Client: What is the target, and where does the binder sit on it?

Consultant: It is an antitoxin SocA-like Panacea domain-containing protein from Campylobacterales, possibly just one domain of it. The site is mostly helical, mixing hydrophobic and charged side chains.

Client: The target sequence is: MQTLKAYDIALYFLFRARELEAGEVISNLKMQKLLYYAQGHFSALYDEPLFEERIEAWRYGPVVKNVYDRFAKYTNLAIDFKELENYNAKLYTKEHLDTLPFLFNRYNSFSAWELVLKTHEEPLWKKYFDKYNTNEIPFEELKAFFKEELKKEAKGYLA

The starting minibinder, 64 residues long, is: MLEEILEEFSKDLEKFKKRFKKSNKKKTPKNVLAYFVYLAFEDKLEEKGFYLTGKEFIKEFRKQ

The two are predicted to dock like this:
Amino acid sequence: MQTLKAYDIALYFLFRARELEAGEVISNLKMQKLLYYAQGHFSALYDEPLFEERIEAWRYGPVVKNVYDRFAKYTNLAIDFKELENYNAKLYTKEHLDTLPFLFNRYNSFSAWELVLKTHEEPLWKKYFDKYNTNEIPFEELKAFFKEELKKEAKGYLA
Amino acid sequence: MLEEILEEFSKDLEKFKKRFKKSNKKKTPKNVLAYFVYLAFEDKLEEKGFYLTGKEFIKEFRKQ
């Protein structure tokens, strides 16, 4: 299967942020967390990755390195909506358009730092974070983690 | 048939939908709702011999 680049998913989220009210600010740090949760939820839902890039465990939570590097020029400030010059609405399938708006709405309400702290409490990040070595979070473990978390939530609606 | 099995669990399904909507105030896409239903009922479906992946369940649930 041909998967999207994580940068194209980031552009989708940036597009959604621009469409909200007067445009919402998304920092590089927050974007990385949105990508992380999007990969987890999408892969749990469809058994397929949303994007092919690996996710690494960094000090401030999970990161998609090449997207982080792309947005590093903005430092800790808002990613410029000029990035949307590269946005192509034709890239997204029905599965993307059915899922990504929900994921954006679910996680965008948290600040970047709230999402960092949330990831720090998760066993997935704890298992792979190392002070001296950059480790990858394996895709299959990420998928399994999100399946279990979503199953717990779903069963909670029955209890 | 999935429809028949879901009717058997209809009270639980209605409770699920009410609680899900209370916790998820914004309109939820049908695929997302279907996936949460799948996760909540997966064990019960397997007990009835109904073995679907999440993707397959979403496809069938949307026909409802």
């Amino acid at each position: 299967m041909q998967t999207l680049k994580a940068y194209d998913i980031a552009l989708y989220f940036l597009f959604r942020a621009r469409e909200l009210e007067a445009g919402e600010v998304i920092s590089n740090l927050k974007m990385q967390k949105l990508l992380y949760y999007a990969q987890g939820h999408f892969s749990a839902l469809y058994d397929e990755p949303l994007f092919e890039e690996r996710i690494e465990a960094w000090r401030y939570g999970p990161v998609v390195k090449n997207v982080y590097d792309r947005f590093a020029k903005y430092t800790n400030l808002a990613i410029d909506f000029k990035e949307l010059e590269n946005y192509n609405a034709k890239l997204y399938t029905k599965e993307h358009l059915d899922t990504l708006p929900f994921l954006f709405n679910r996680y965008n309400s948290f600040s970047a730092w709230e999402l960092v702290l949330k990831t720090h409490e998760e066993p997935l990040w704890k298992k792979y974070f190392d002070k001296y070595n950059t480790n990858e979070i394996p895709f299959e473990e990420l998928k399994a983690f999100f399946k279990e978390e979503l199953k717990k939530e779903a069963k909670g609606y029955l209890a | 048939m999935l429809e028949e099995i879901l009717e058997e669990f209809s009270k639980d399904l209605e409770k699920f939908k009410k609680r899900f909507k209370k916790s998820n105030k914004k309109k939820t896409p049908k695929n997302v709702l279907a996936y949460f239903v799948y996760l909540a009922f997966e064990d019960k479906l397997e007990e009835k011999g109904f073995y679907l992946t999440g993707k397959e369940f979403i496809k069938e649930f949307r026909k409802q």

Consultant: Every structure and binding outcome here comes from computation rather than experiment. Each variant makes swaps in the incumbent, the best binder so far.

Client: Does R19->I with D43->Q make the association less stable?

Consultant: Yes, far less stable in the prediction. In helix 1, I19 still rests against target Y157 but loses arginine's hydrogen bond to the target's A159 backbone. In helix 2, Q43 gives up salt bridges to target K151 and K155. Binder K15 and N24 also lose hydrogen bonds. Neither swap can be blamed alone.

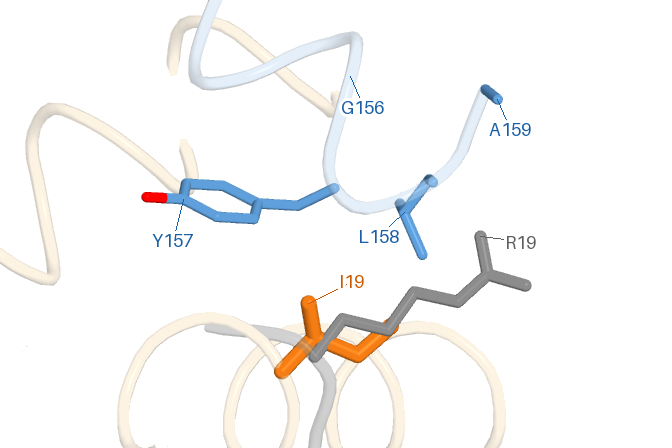
R19->I near target G156, Y157, L158 and A159, with the old side chain gray, the new one orange and target residues blue. The close-ups each come from a single predicted structure, whose polar contacts are dashed; only those that persist from model to model count as bonds in the text.

Client: Before I order D43->S, does it hurt binding?

Consultant: Yes, predicted binding suffers. Aspartate pairs with target K151 and K155, whereas neutral serine finds no lasting contact. The two lysines probably favor a negative charge here.

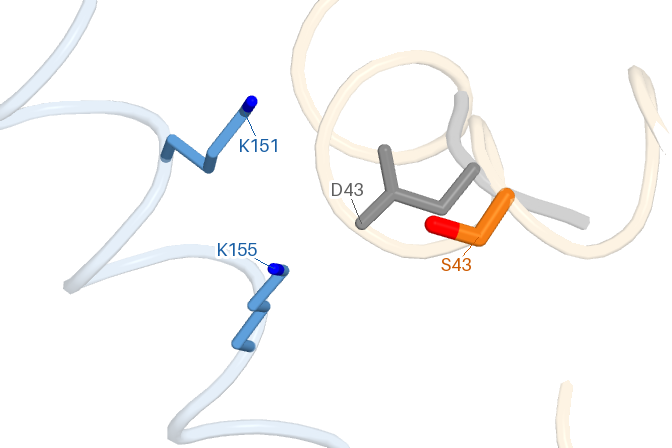
D43->S beside target K151 and K155.

Client: Is the F36->S, L39->A variant a stronger binder than the incumbent?

Consultant: No, it is predicted to be far weaker. On helix 2, F36 lies against target F102, L150, E153 and A154, and binder L39 against target L150 and K151. Their small replacements only graze the surface, which suggests that much hydrophobic packing is lost.

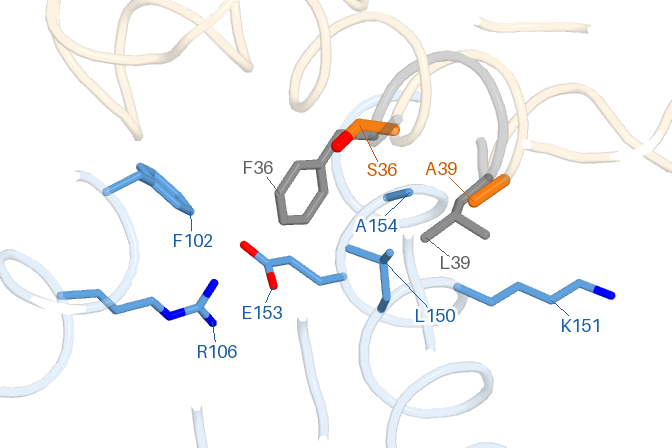
F36->S and L39->A among target F102, L150, K151, E153 and A154.

Client: D12->E with R62->L would impair recognition of the target. True?

Consultant: Not true; modelled recognition stays about steady, and the incumbent remains. Either acid at binder position 12 just brushes target L158. In helix 3, losing R62 removes a salt bridge to target D98 but also a like charge near target K94, and these effects may offset each other.

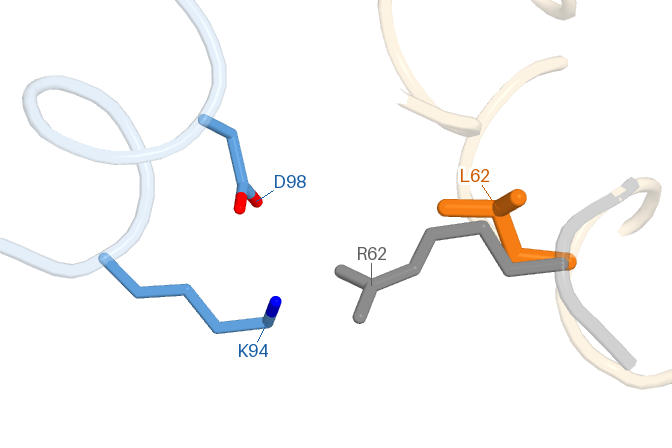
R62->L near target K94 and D98.

Client: Is the D12->N variant expected to keep, gain or lose binding?

Consultant: It is expected to lose a great deal, and it has no reliable placement on the target. D12 hardly reaches target L158, so the contacts don't explain this. Since glutamate is tolerated in the previous pair, the negative charge may matter.

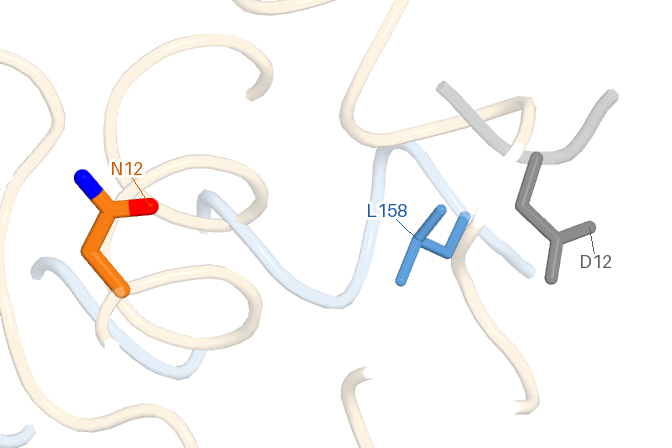
D12->N near target L158, with the variant laid onto the earlier design's pose.

Client: Does F36->K weaken binding?

Consultant: Yes, predicted binding falls sharply. Lysine forms a salt bridge with target E153, but sits near the target's positive R106 and gives up the ring's packing. This spot seems to need hydrophobic bulk more than an ion pair.

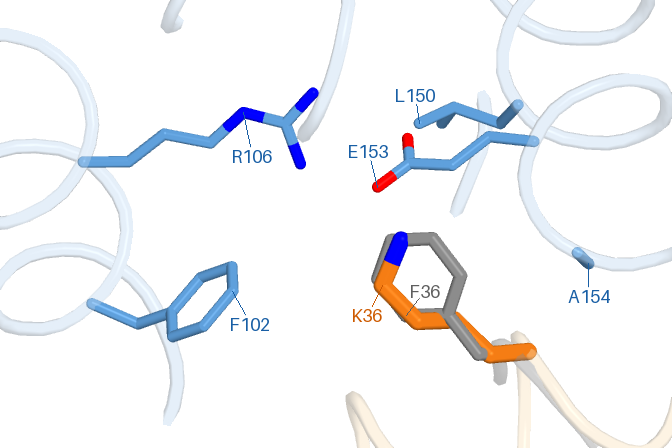
F36->K among target F102, R106, L150, E153 and A154.

Client: Do R19->N and Y35->F together destabilize the association?

Consultant: No, the modelled association becomes more stable, making this the incumbent. N19 stays against target Y157 and hydrogen-bonds to its backbone, where arginine reaches that of A159. In helix 2, F35 loses tyrosine's hydrogen bond to the target's A44 backbone, keeps packing with target A44 and L45, and adds L150. Either swap, or both, could be responsible.

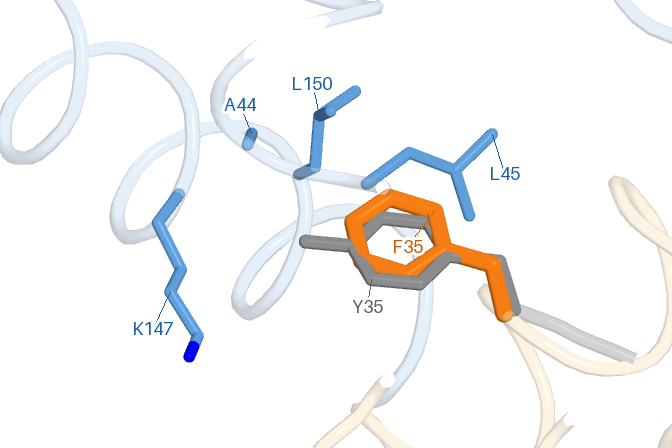
Y35->F beside target A44, L45, K147 and L150.

Client: Before F35->L goes on the order sheet, does it hurt binding?

Consultant: No, it is predicted to help, and it is carried forward. The ring contacts target A44, L45 and L150, while leucine settles against L45 and Y46. Binder F36 trades target E153 and A154 for L45, and binder N24 gains a hydrogen bond to target R106. A smaller hydrophobic side chain may let the helix seat better.

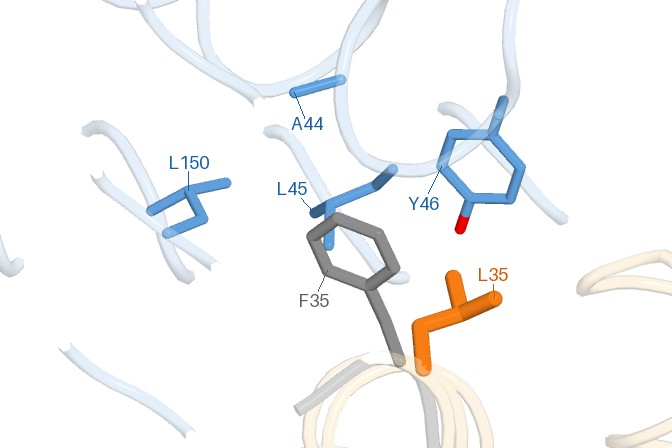
F35->L beside target A44, L45, Y46 and L150.

Client: Does the A40->F variant bind more strongly than the incumbent?

Consultant: No, its computed binding is weaker. Alanine in helix 2 meets target A154, and phenylalanine also reaches K155 and L158. However, binder F41 loses target L158, binder D43 loses its bridge to K155, and binder N24 its hydrogen bond to Y157. The ring apparently gains contacts at other residues' expense.

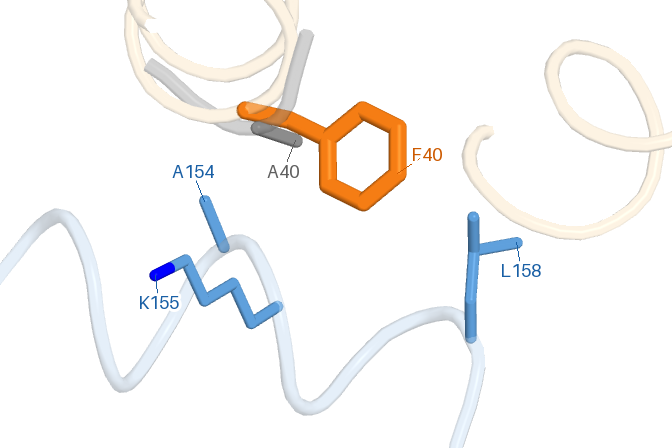
A40->F against target A154, K155 and L158.

Client: F16->W would impair recognition. True?

Consultant: Not true; predicted recognition is about level, so F16 stays. Both rings reach from helix 1 to target Y157 and L158. Tryptophan exchanges packing against target A154 for a hydrogen bond to its backbone, seemingly an even trade.

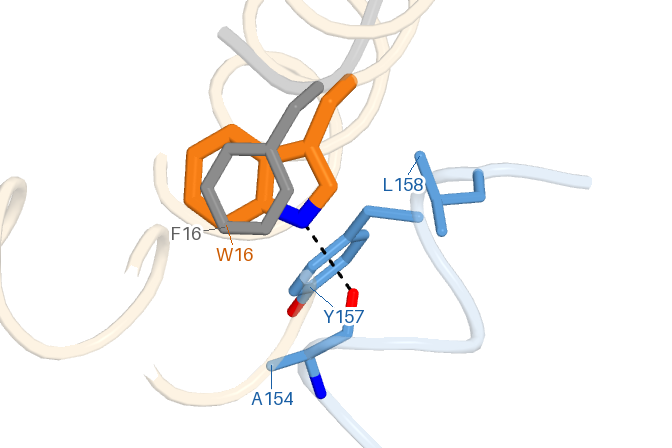
F16->W against target A154, Y157 and L158.

Client: Should I expect N19->W to keep, gain or lose binding?

Consultant: Expect a large loss. Asparagine's hydrogen bond to the target's Y157 backbone disappears as tryptophan spreads across target E153, A154, G156 and Y157. Binder K15 and F16 stop packing with target L158, and binder F20 with Y157. The bulky ring probably disturbs the fit of helix 1.

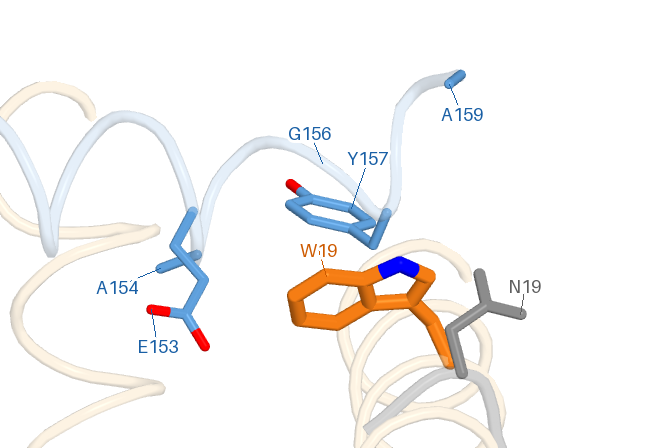
N19->W among target E153, A154, G156, Y157 and A159.

Client: Does L35->A with E42->P weaken binding?

Consultant: Yes, severely in the prediction, which yields no trustworthy bound arrangement. In the incumbent, L35 meets target L45 and Y46, and E42 pairs with target K151. Alanine may be too short, and proline may disrupt helix 2, but their effects can't be separated.

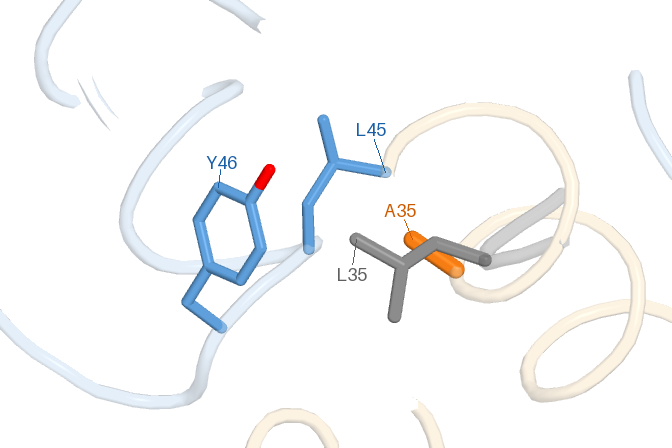
L35->A near target L45 and Y46.

Client: Is the association less stable with A40->D and E42->W?

Consultant: Yes, the computed association is much less stable. D40 loses alanine's packing with target A154 and only skims K155 and L158. Binder W42 forfeits the salt bridge to target K151. Putting a charge in a snug spot while removing a paired one could be costly on both counts.

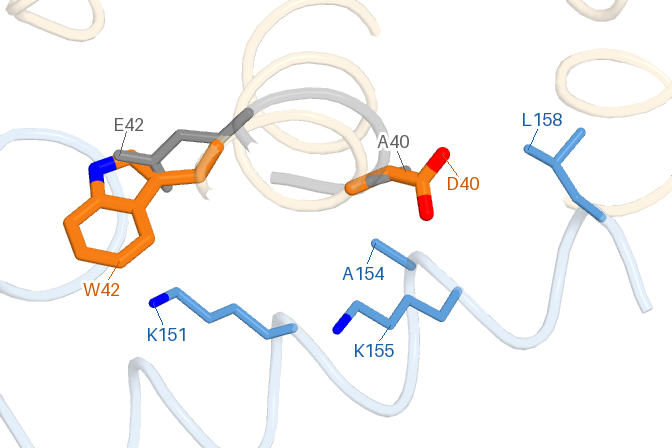
A40->D and E42->W near target K151, A154, K155 and L158.

Client: Is the K15->V, P29->S variant a stronger binder than the incumbent?

Consultant: Yes, it is predicted to be stronger, and it takes over. In helix 1, V15 gives up lysine's packing and backbone hydrogen bond with target L158, leaving only glancing contact. In the loop, S29 keeps proline's packing against target D98 and adds a hydrogen bond to it. Binder N31 and V32 gain packing with target D98 and T99, respectively. Those gains may outweigh the loss, though neither swap is isolated.

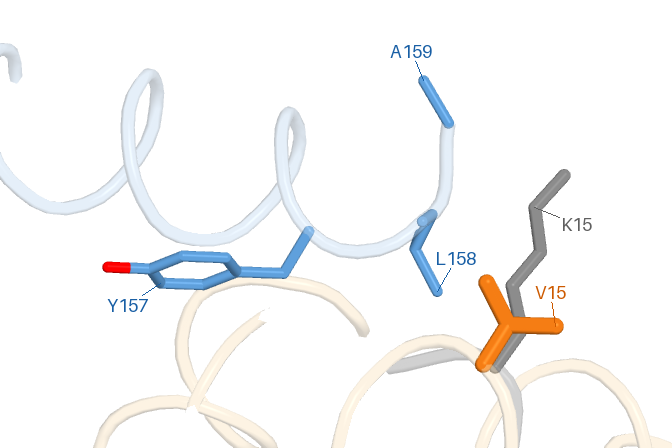
K15->V near target Y157, L158 and A159.

Client: T28->V would impair recognition. True?

Consultant: Not true; modelled recognition hardly changes, and T28 stays. Both side chains rest on target F102 from the loop, suggesting that their similar shape matters more than threonine's hydroxyl.

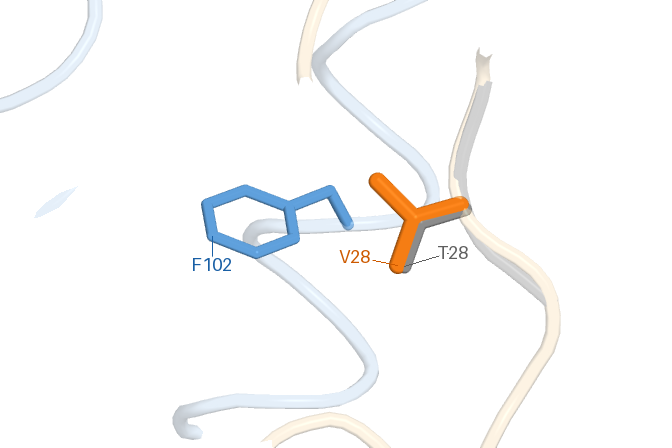
T28->V against target F102.

Client: Is K27->R likely to keep, gain or lose binding?

Consultant: It is predicted to keep it, leaving the incumbent in place. Either positive side chain at this loop position scarcely reaches target N105, so there is apparently little to alter.

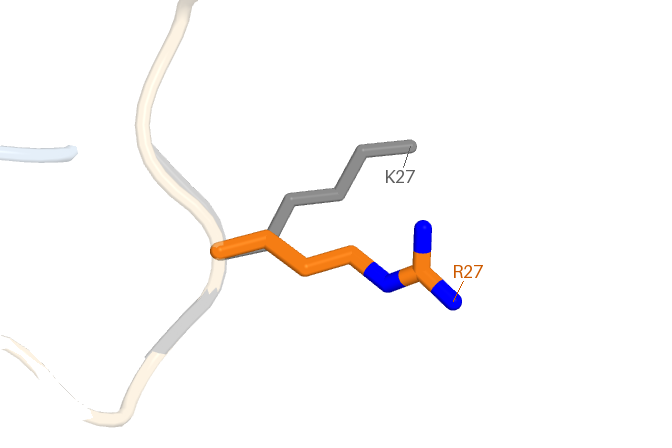
K27->R, with no target residue close enough to be drawn.

Client: Which design is best overall?

Consultant: The one carrying K15->V, R19->N, P29->S and Y35->L. It is predicted to bind far better than the starting design, with a confidently modelled interface. Its sequence is: MLEEILEEFSKDLEVFKKNFKKSNKKKTSKNVLALFVYLAFEDKLEEKGFYLTGKEFIKEFRKQ

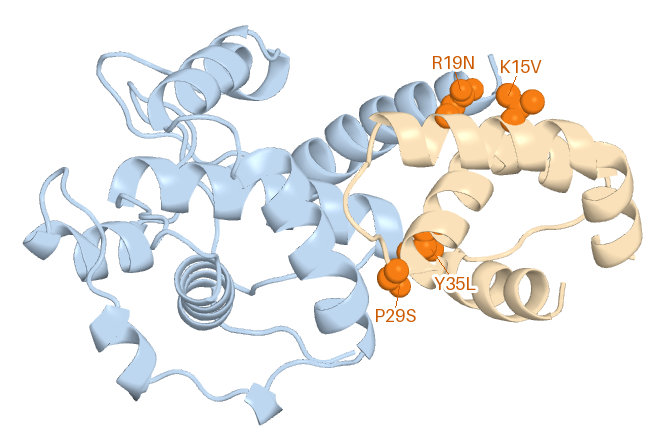
The final complex, with the target pale blue, the binder pale orange and side chains that differ from the start as orange spheres.

Client: What does this target want from a binder?

Consultant: The predictions favor a hydrophobic center on helix 2: a medium-sized L35 against target L45 and Y46, an aromatic F36 against target L45, F102 and L150, and a small A40 against target A154. The best binder also keeps L39 on target L150. In helix 1, aromatic F16 and F20 cover target Y157, with F16 also reaching L158.

Around that center, they favor an acidic D43 facing target K151 and K155. Compact hydrogen-bonding residues also appear to suit, with binder N19 at the target's Y157 backbone and binder S29 at target D98, although each arrives with a second swap.

They disfavor lysine at binder position 36, shrinking 36 and 39 together, large rings at 19 or 40, and neutralizing D43 or, for less clear reasons, D12. Proline within helix 2 is also suspect. A swap that adds contacts can still lower predicted binding if its neighbors lose theirs.